Engineer: The target is a phage tail protein: MSKNIRNLALATMSGFRHKTVDVPEWEGTTVVLREPSAEAWLRWQEIVKTGDDDTPLSVAERARRNLEADVELFIDVLCDTGMQPVFSADDREQVLAVYGPVHARLLRQSLELITDAEVIKKK

The starting nanobody, numbered sequentially along its chain, is: EVQLVESGGGLVQPGGSLTLSCAASGFTIMPYNMAWYRQAPGKKRELVAFILVLGMKVYMDSVKGRFTISRDNAKNSVYLQMNSLRAEDTAVYYCAAIDLSTRDFSWGQGTLVTVSS

The predicted pose of the binder on its target:
């Protein structure tokens, strides 16, 4: 079956940096982590901007805000080995409720796709 | 000292064009998402456009097709080309750098754009 350049260029994952990782805490399940989409960054930035106005956040409020923002990125970056998203926006509250050290590690690994690319491009 | 300095604002007639510049000093913009926000009198500061670390661009609907954001990491600068300006684009325009690890915004002092006949 010949590949269609149009289909490749329009694929959801086209051009996104990604990597395959094993998750020991999830019975060694293999997942794909990709860099966040522009839409996920928009949602993240809107949440993070909360409290940048005239009303400062308490420590607890800031921590909750950061968690909610990170969940938006995490939902976006986690894919199965077929490059399909594991979660959707409908899963936000459920993911937020269980978000912990494993999820944070995986998100950090996806963000490293961005910083590693920039280090390679510039010494 | 970490600074963002906007320039290029001014008075322009409706339908006109301006180019805003944002020069960064005291840090390199390369690892930052960069954005332009604007604030009209009596209104909240609103996002206009942002450009990701790796160059993907996002625009708000009200400016899409008229404004273009760009970054030049070598010159440590971000630009906003504004075409087909309208009276509702009148605002102070702010450059922002968003630190992905700390989640902190760093803001410039702003440059005023007035669109008036």
């Amino acid at each position: 079956m010949s590949k269609n350049i149009r289909n490749l260029a329009l694929a959801t994952m086209s051009g996104f940096r990604h990597k395959t990782v094993d998750v020991p805490e999830w019975e060694g399940t293999t997942v794909v982590l990709r860099e966040p989409s522009a839409e996920a960054w928009l949602r993240w930035q809107e949440i993070v901007k909360t409290g940048d106005d005239d009303t400062p956040l308490s420590v607890a409020e800031r921590a909750r805000r950061n968690l909610e923002a990170d969940v938006e990125l995490f939902i976006d970056v986690l894919c199965d080995t077929g490059m399909q998203p594991v979660f959707s926006a409908d899963d936000r509250e459920q993911v937020l409720a269980v978000y912990g050290p494993v999820h944070a590690r995986l998100l950090r690994q996806s963000l490293e796709l961005i910083t590693d690319a920039e280090v390679i491009k510039k010494k | 000292e970490v600074q963002l300095v906007e320039s290029g604002g001014g008075l322009v007639q409706p339908g006109g064009s301006l180019t805003l510049s944002c020069a960064a000093s005291g840090f390199t913009i390369m690892p930052y998402n960069m954005a332009w926000y604007r604030q009209a009198p009596g209104k909240k500061r609103e996002l206009v456009a942002f450009i990701l670390v790796l160059g993907m661009k996002v625009y708000m609907d009200s400016v899409k097709g008229r404004f273009t954001i760009s970054r030049d990491n070598a010159k440590n600068s971000v630009y906003l080309q504004m075409n087909s300006l309208r009276a509702e684009d009148t605002a102070v325009y702010y450059c922002a750098a968003i630190d992905l690890s700390t989640r902190d915004f760093s803001w410039g002092q702003g440059t005023l754009v007035t669109v008036s006949s």

Analyst: All structures and binding outcomes here come from computer prediction, not measurement.

Engineer: Does L100F, in CDR3, make a tighter or a looser binder than the start?

Analyst: Much tighter, by prediction, so it becomes the parent sequence. Leu100 touches the target's helical Trp41 and Trp44. Phe100 keeps both and reaches target Asp70, Leu73, Leu107 and Leu111, suggesting that in this background the ring fills more of a largely hydrophobic pocket.

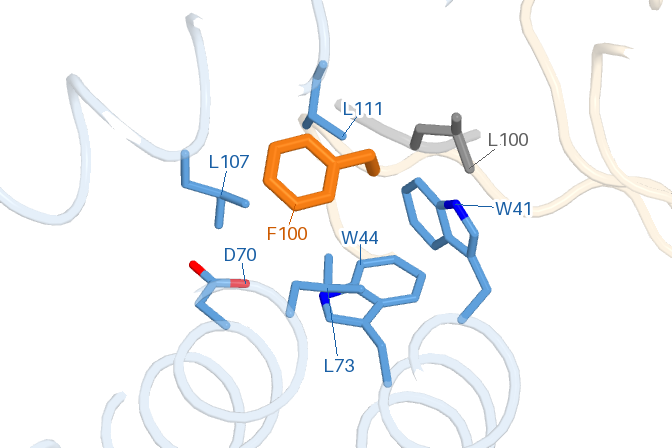
L100F, with the old side chain gray, the new one orange, and target residues including Trp41, Trp44 and Leu111 blue. Here and below, any dashes link polar atoms that lie close in one sampled model; only those that persist from model to model count as bonds in the text.

Engineer: Is binding worse or better with R103K, also in CDR3?

Analyst: Far worse, as modelled. Arg103 lies against target Trp44, Val48 and Asn66 and forms a salt bridge with Asp70. The variant has no reliable pose. Lysine keeps the charge, so charge alone seems insufficient in this parent.

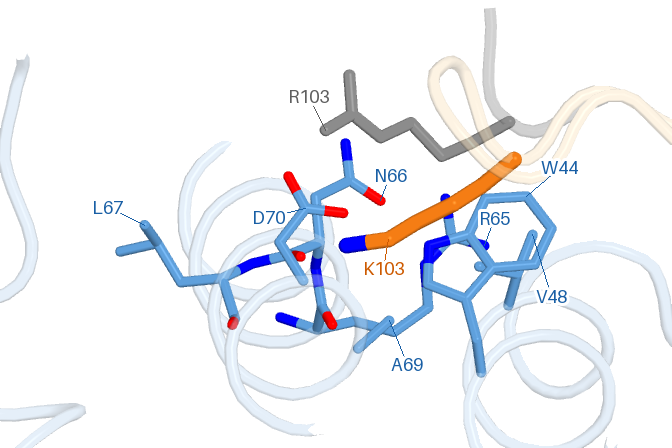
R103K laid onto the parent's pose, near target Trp44, Asn66 and Asp70.

Engineer: Could the CDR2 swaps F50L and L54F weaken the interaction?

Analyst: Yes, they are predicted to. Position 50 keeps target Trp41 but trades Leu42 for Gln45. Position 54 keeps target Ile114 but trades Ala117 and Glu118 for Glu35. Either rearrangement could be responsible.

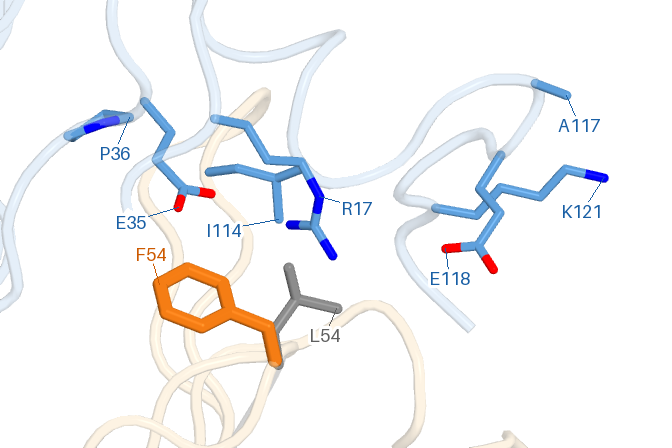
L54F beside target Glu35, Ile114, Ala117 and Glu118.

Engineer: What verdict would you give L54I with F100A?

Analyst: Unfavourable; computed binding drops sharply. The pose shifts, Ile54 moves to target Phe16, and Ala100 retains only target Trp41. A methyl group probably leaves the pocket underfilled, though this step cannot separate the swaps.

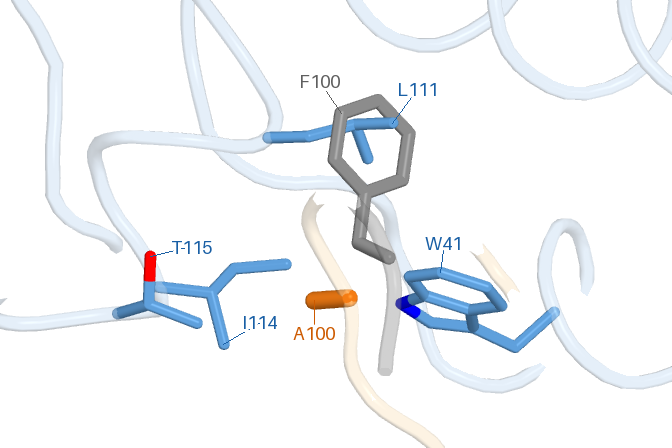
F100A, with the old binder laid onto the new pose, near target Trp41 and Leu111.

Engineer: Is a variant with V58I in CDR2 and F100L tighter or looser than the parent sequence?

Analyst: Much looser, by prediction. Val58 only grazes target Ala38, while Phe100 sits among the target's tryptophans and leucines. Undoing the earlier gain plausibly contributes, but with no dependable pose, Ile58's share is unclear.

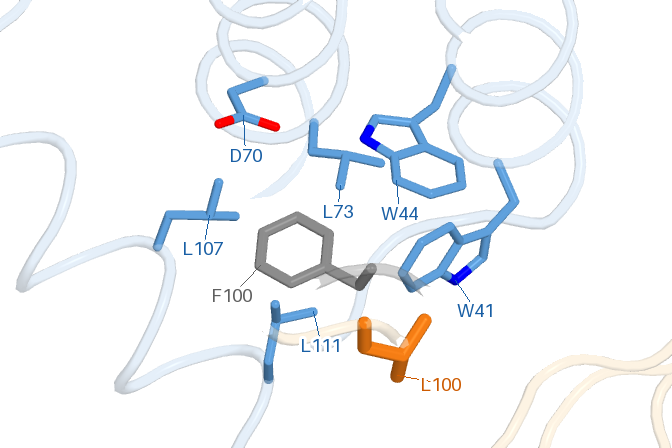
F100L among target Trp41, Trp44, Leu73 and Leu107.

Engineer: Is binding worse or better with F50Y plus the CDR3 swap F105L?

Analyst: It is expected to be far worse. Phe50 rests on target Trp41 and Leu42, and Phe105 spans target Gln45, Val48, Lys49 and Asp52. The variant cannot be placed with confidence. Burying a hydroxyl at 50 or losing the ring at 105 might be costly.

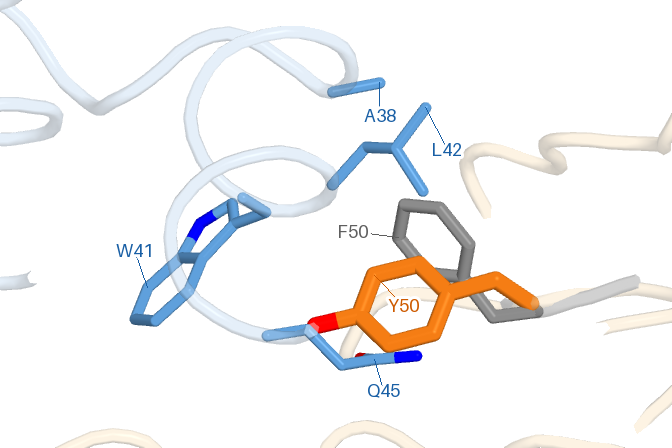
F50Y laid onto the parent's pose, beside target Trp41 and Leu42.

Engineer: Could L52W in CDR2 with I98R in CDR3 weaken the interaction?

Analyst: Yes, severely, according to the prediction, which yields no trustworthy pose. Leu52 contacts target Ala38 and Trp41, and Ile98 contacts target Trp44 and Gln45. Tryptophan may crowd the helix, and arginine may bring charge where nonpolar packing fits better.

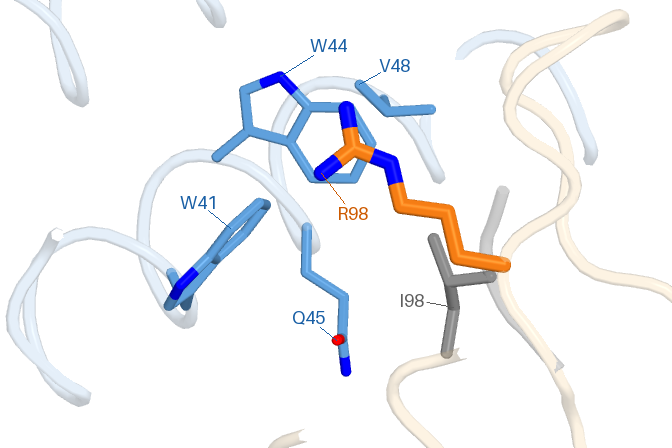
I98R laid onto the parent's pose, near target Trp44 and Gln45.

Engineer: What is your verdict on L52N alone?

Analyst: Unfavourable; predicted binding falls steeply, and no clear pose remains. Asparagine is close to leucine in size but polar, which suggests that target Ala38 and Trp41 prefer a hydrophobic neighbour.

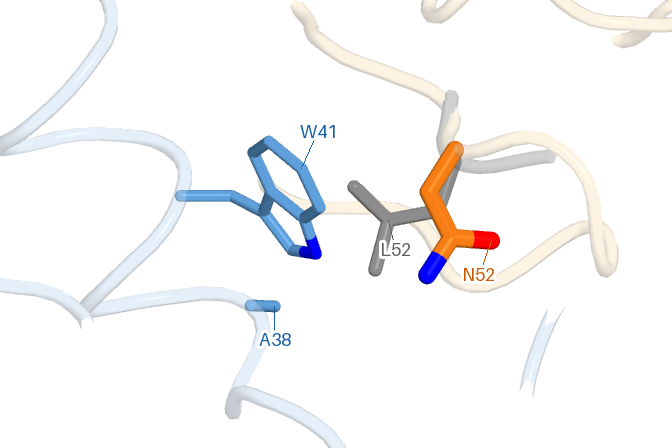
L52N beside target Ala38 and Trp41.

Engineer: Does F105M give a tighter or a looser binder?

Analyst: A far looser one, as computed. Phe105 covers the target from helical Gln45, Val48 and Lys49 to Asp52 in a loop. Methionine's placement is uncertain, but a flexible chain may be a poor substitute for a broad, rigid ring.

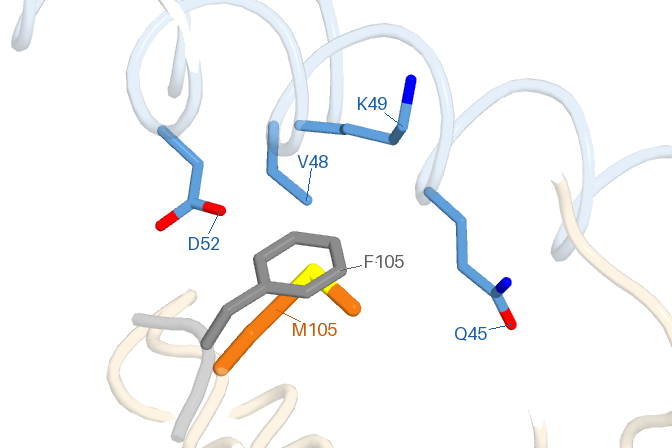
F105M with target Gln45, Val48, Lys49 and Asp52.

Engineer: Is binding worse or better with N33Q in CDR1?

Analyst: Worse, as modelled. Asn33 brushes target Trp41 and Gln45. Gln33 sits more fully on Trp41, but the binder's framework loses hydrogen bonds to target Glu46 and Lys49, and its Leu52 leaves target Ala38. The extra length may nudge neighbours out of place.

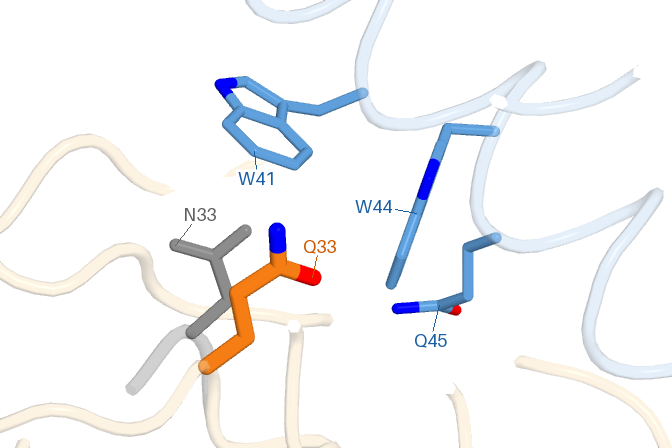
N33Q near target Trp41, Trp44 and Gln45.

Engineer: Could V53F in CDR2 weaken the interaction?

Analyst: Yes, a large loss is predicted. Phe53 keeps valine's contact with target Ile114 and adds Glu118, yet binder Leu54 loses target Ala117 and binder Phe100 loses target Leu107. Bulk here may disturb packing elsewhere.

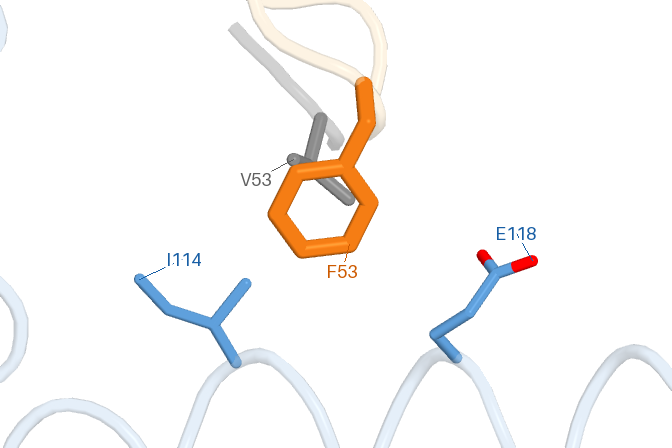
V53F beside target Ile114 and Glu118.

Engineer: How would you judge F50W with F100W?

Analyst: Unfavourable; computed binding goes far down, with no reliable pose. Both phenylalanines already press against target Trp41, so two larger rings may overcrowd that helix, although one alone could be the problem.

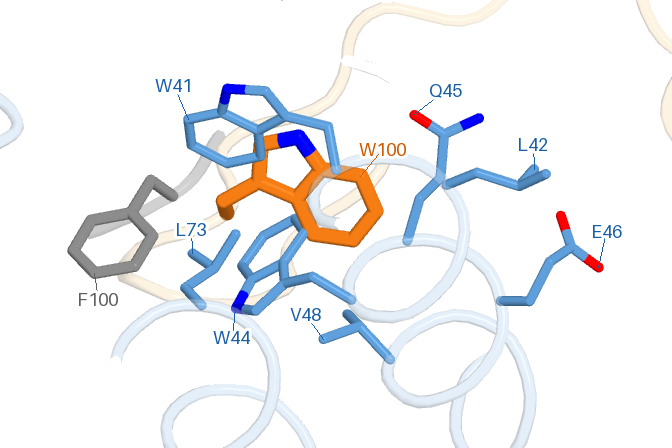
F100W laid onto the parent's pose, near target Trp41, Trp44 and Leu73.

Engineer: Is F50L with V58W tighter or looser than the parent sequence?

Analyst: Far looser, by prediction, and its placement is uncertain. Leucine may cover target Trp41 and Leu42 less well than Phe50 does, while tryptophan may not fit where Val58 skims target Ala38.

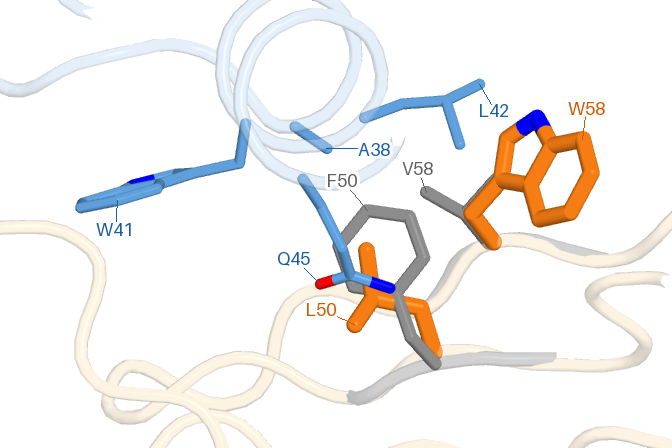
V58W and F50L laid onto the parent's pose, beside target Ala38, Trp41 and Leu42.

Engineer: Is binding worse or better with V53P plus the CDR3 swap S101Y?

Analyst: Better, as predicted, and both join the parent sequence. Pro53 still meets target Ile114. Ser101 has no steady partner, whereas Tyr101 just reaches target Arg108, and binder Asn33 settles against target Trp41. Proline may stiffen its loop and tyrosine may extend the interface, but neither can be credited alone.

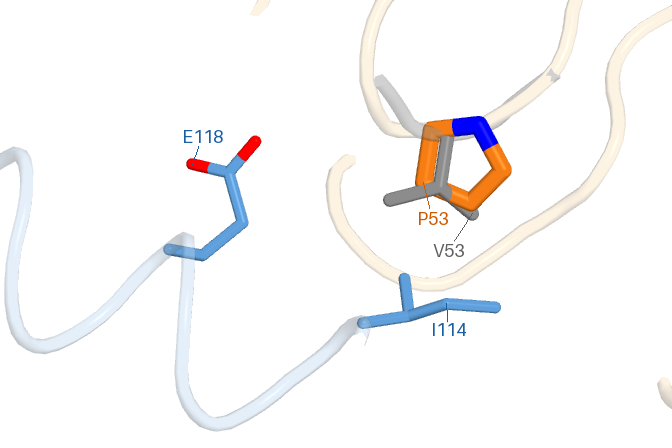
V53P beside target Ile114 and Glu118.

Engineer: Could N33Y with L52G weaken the interaction?

Analyst: Yes, a steep drop is expected, and no convincing pose emerges. In the parent, Asn33 touches target Trp41 and hydrogen-bonds to Gln45, while Leu52 covers target Ala38 and Trp41. Tyrosine may be too large to keep that bond, and glycine has no side chain to replace leucine's packing.

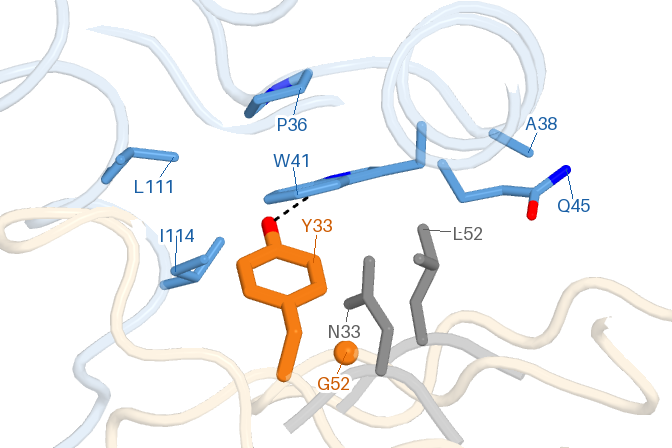
N33Y and L52G near target Ala38, Trp41 and Gln45.

Engineer: What verdict goes to F50Q with L54Y?

Analyst: Unfavourable; modelled binding is much weaker, and the pose is unresolved. Glutamine would put a polar amide against target Trp41 and Leu42. Tyrosine may also fit poorly in Leu54's place beside target Ile114, Ala117 and Glu118.

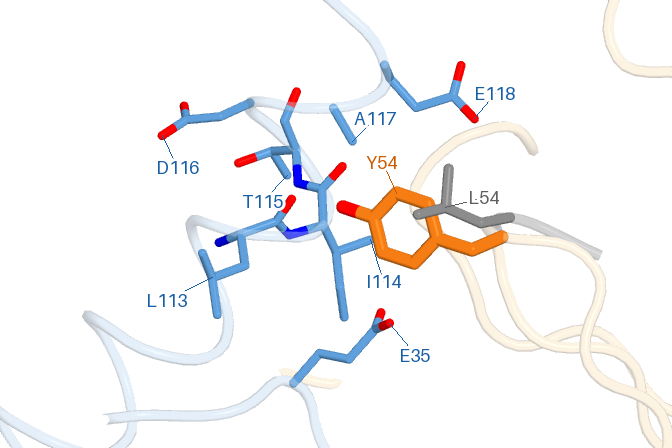
L54Y laid onto the parent's pose, near target Ile114, Ala117 and Glu118.

Engineer: Does D99M in CDR3 make the binder tighter or looser?

Analyst: Looser, as computed. Both side chains only graze target Trp44. Binder Arg103 regains target Val48, but binder Leu54 loses target Ile114 and Glu118, and binder Met30 also leaves Glu118. The local contacts do not explain the result, so the effect may come through loop shape.

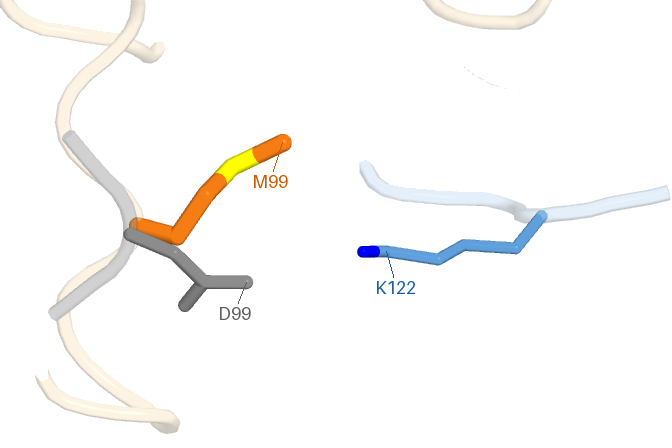
D99M with target Lys122.

Engineer: Is binding worse or better with F100L and R103K together?

Analyst: Better, by prediction, so both enter the parent sequence. Leu100 keeps only target Trp41 and Trp44, giving up Asp70 and the three leucines. Lys103 keeps arginine's contact with target Asn66 and its salt bridge to Asp70, and adds Trp44 and Val48. Binder Pro31, Phe50 and Leu54 gain target Thr115, Gln45 and Ile120 respectively, though other contacts are lost.

Both swaps appear in earlier steps with large predicted losses. Since the two positions share target neighbours, the smaller leucine may let lysine settle in. The parent also now carries Pro53 and Tyr101, which could matter too.

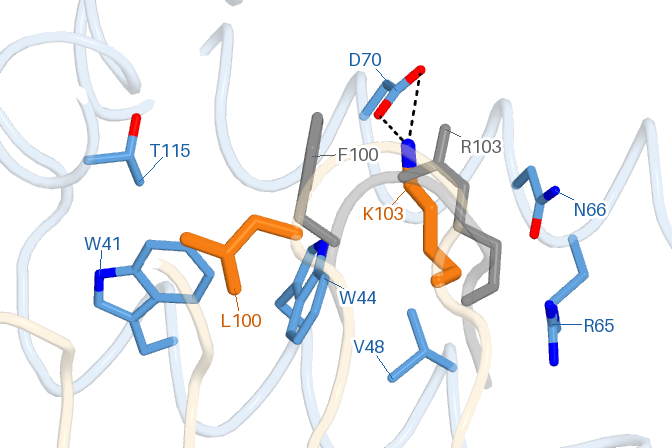
F100L and R103K among target Trp41, Trp44, Val48, Asn66 and Asp70.

Engineer: Could D104E in CDR3 weaken the interaction?

Analyst: Unlikely; predicted binding stays about the same, and the parent sequence keeps Asp104. Aspartate only brushes target Arg62, and glutamate finds no lasting partner, suggesting that this contact contributes little here.

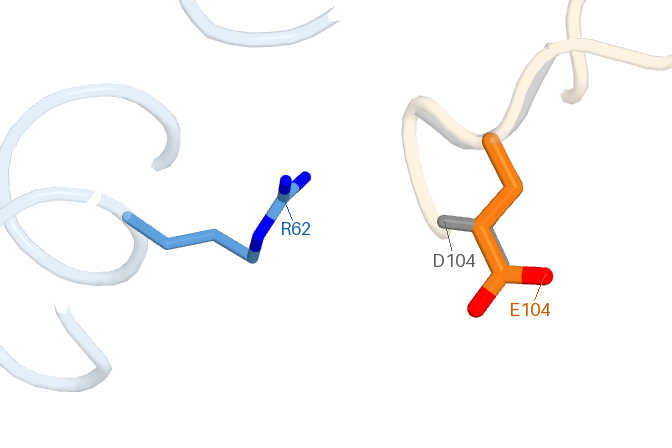
D104E near target Arg62.

Engineer: Which design ranks best overall?

Analyst: The one with V53P, S101Y and R103K, and position 100 back at leucine. It is predicted to bind far better than the start, with a confidently modelled interface: EVQLVESGGGLVQPGGSLTLSCAASGFTIMPYNMAWYRQAPGKKRELVAFILPLGMKVYMDSVKGRFTISRDNAKNSVYLQMNSLRAEDTAVYYCAAIDLYTKDFSWGQGTLVTVSS

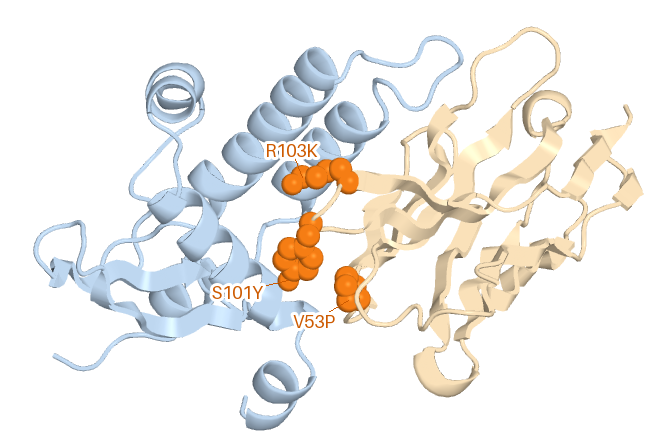
The final complex, with the target pale blue, the binder pale orange, and the changed side chains Pro53, Tyr101 and Lys103 as orange spheres.

Engineer: What does this target want from a binder?

Analyst: The predictions favour hydrophobic cover for the target helix bearing Trp41 and Trp44, from binder Phe50, Leu52, Ile98 and Leu100. Binder Phe105 and framework Trp107 add aromatic packing around target Lys49 and Asp52. A positive side chain at 103 pairs with target Asp70 and is best chosen together with position 100: phenylalanine with arginine does well, and leucine with lysine does better with Pro53 and Tyr101 present. Binder Pro53 and Leu54 suit target Ile114, while Tyr101 lies against target Arg108 and Leu111 and hydrogen-bonds to Thr115.

The predictions argue against a polar residue at binder position 52, a bulky ring at 53, a longer side chain at 33, methionine at 99 and losing the ring at 105. Replacing Phe50 also fares poorly, though it is only seen alongside other swaps.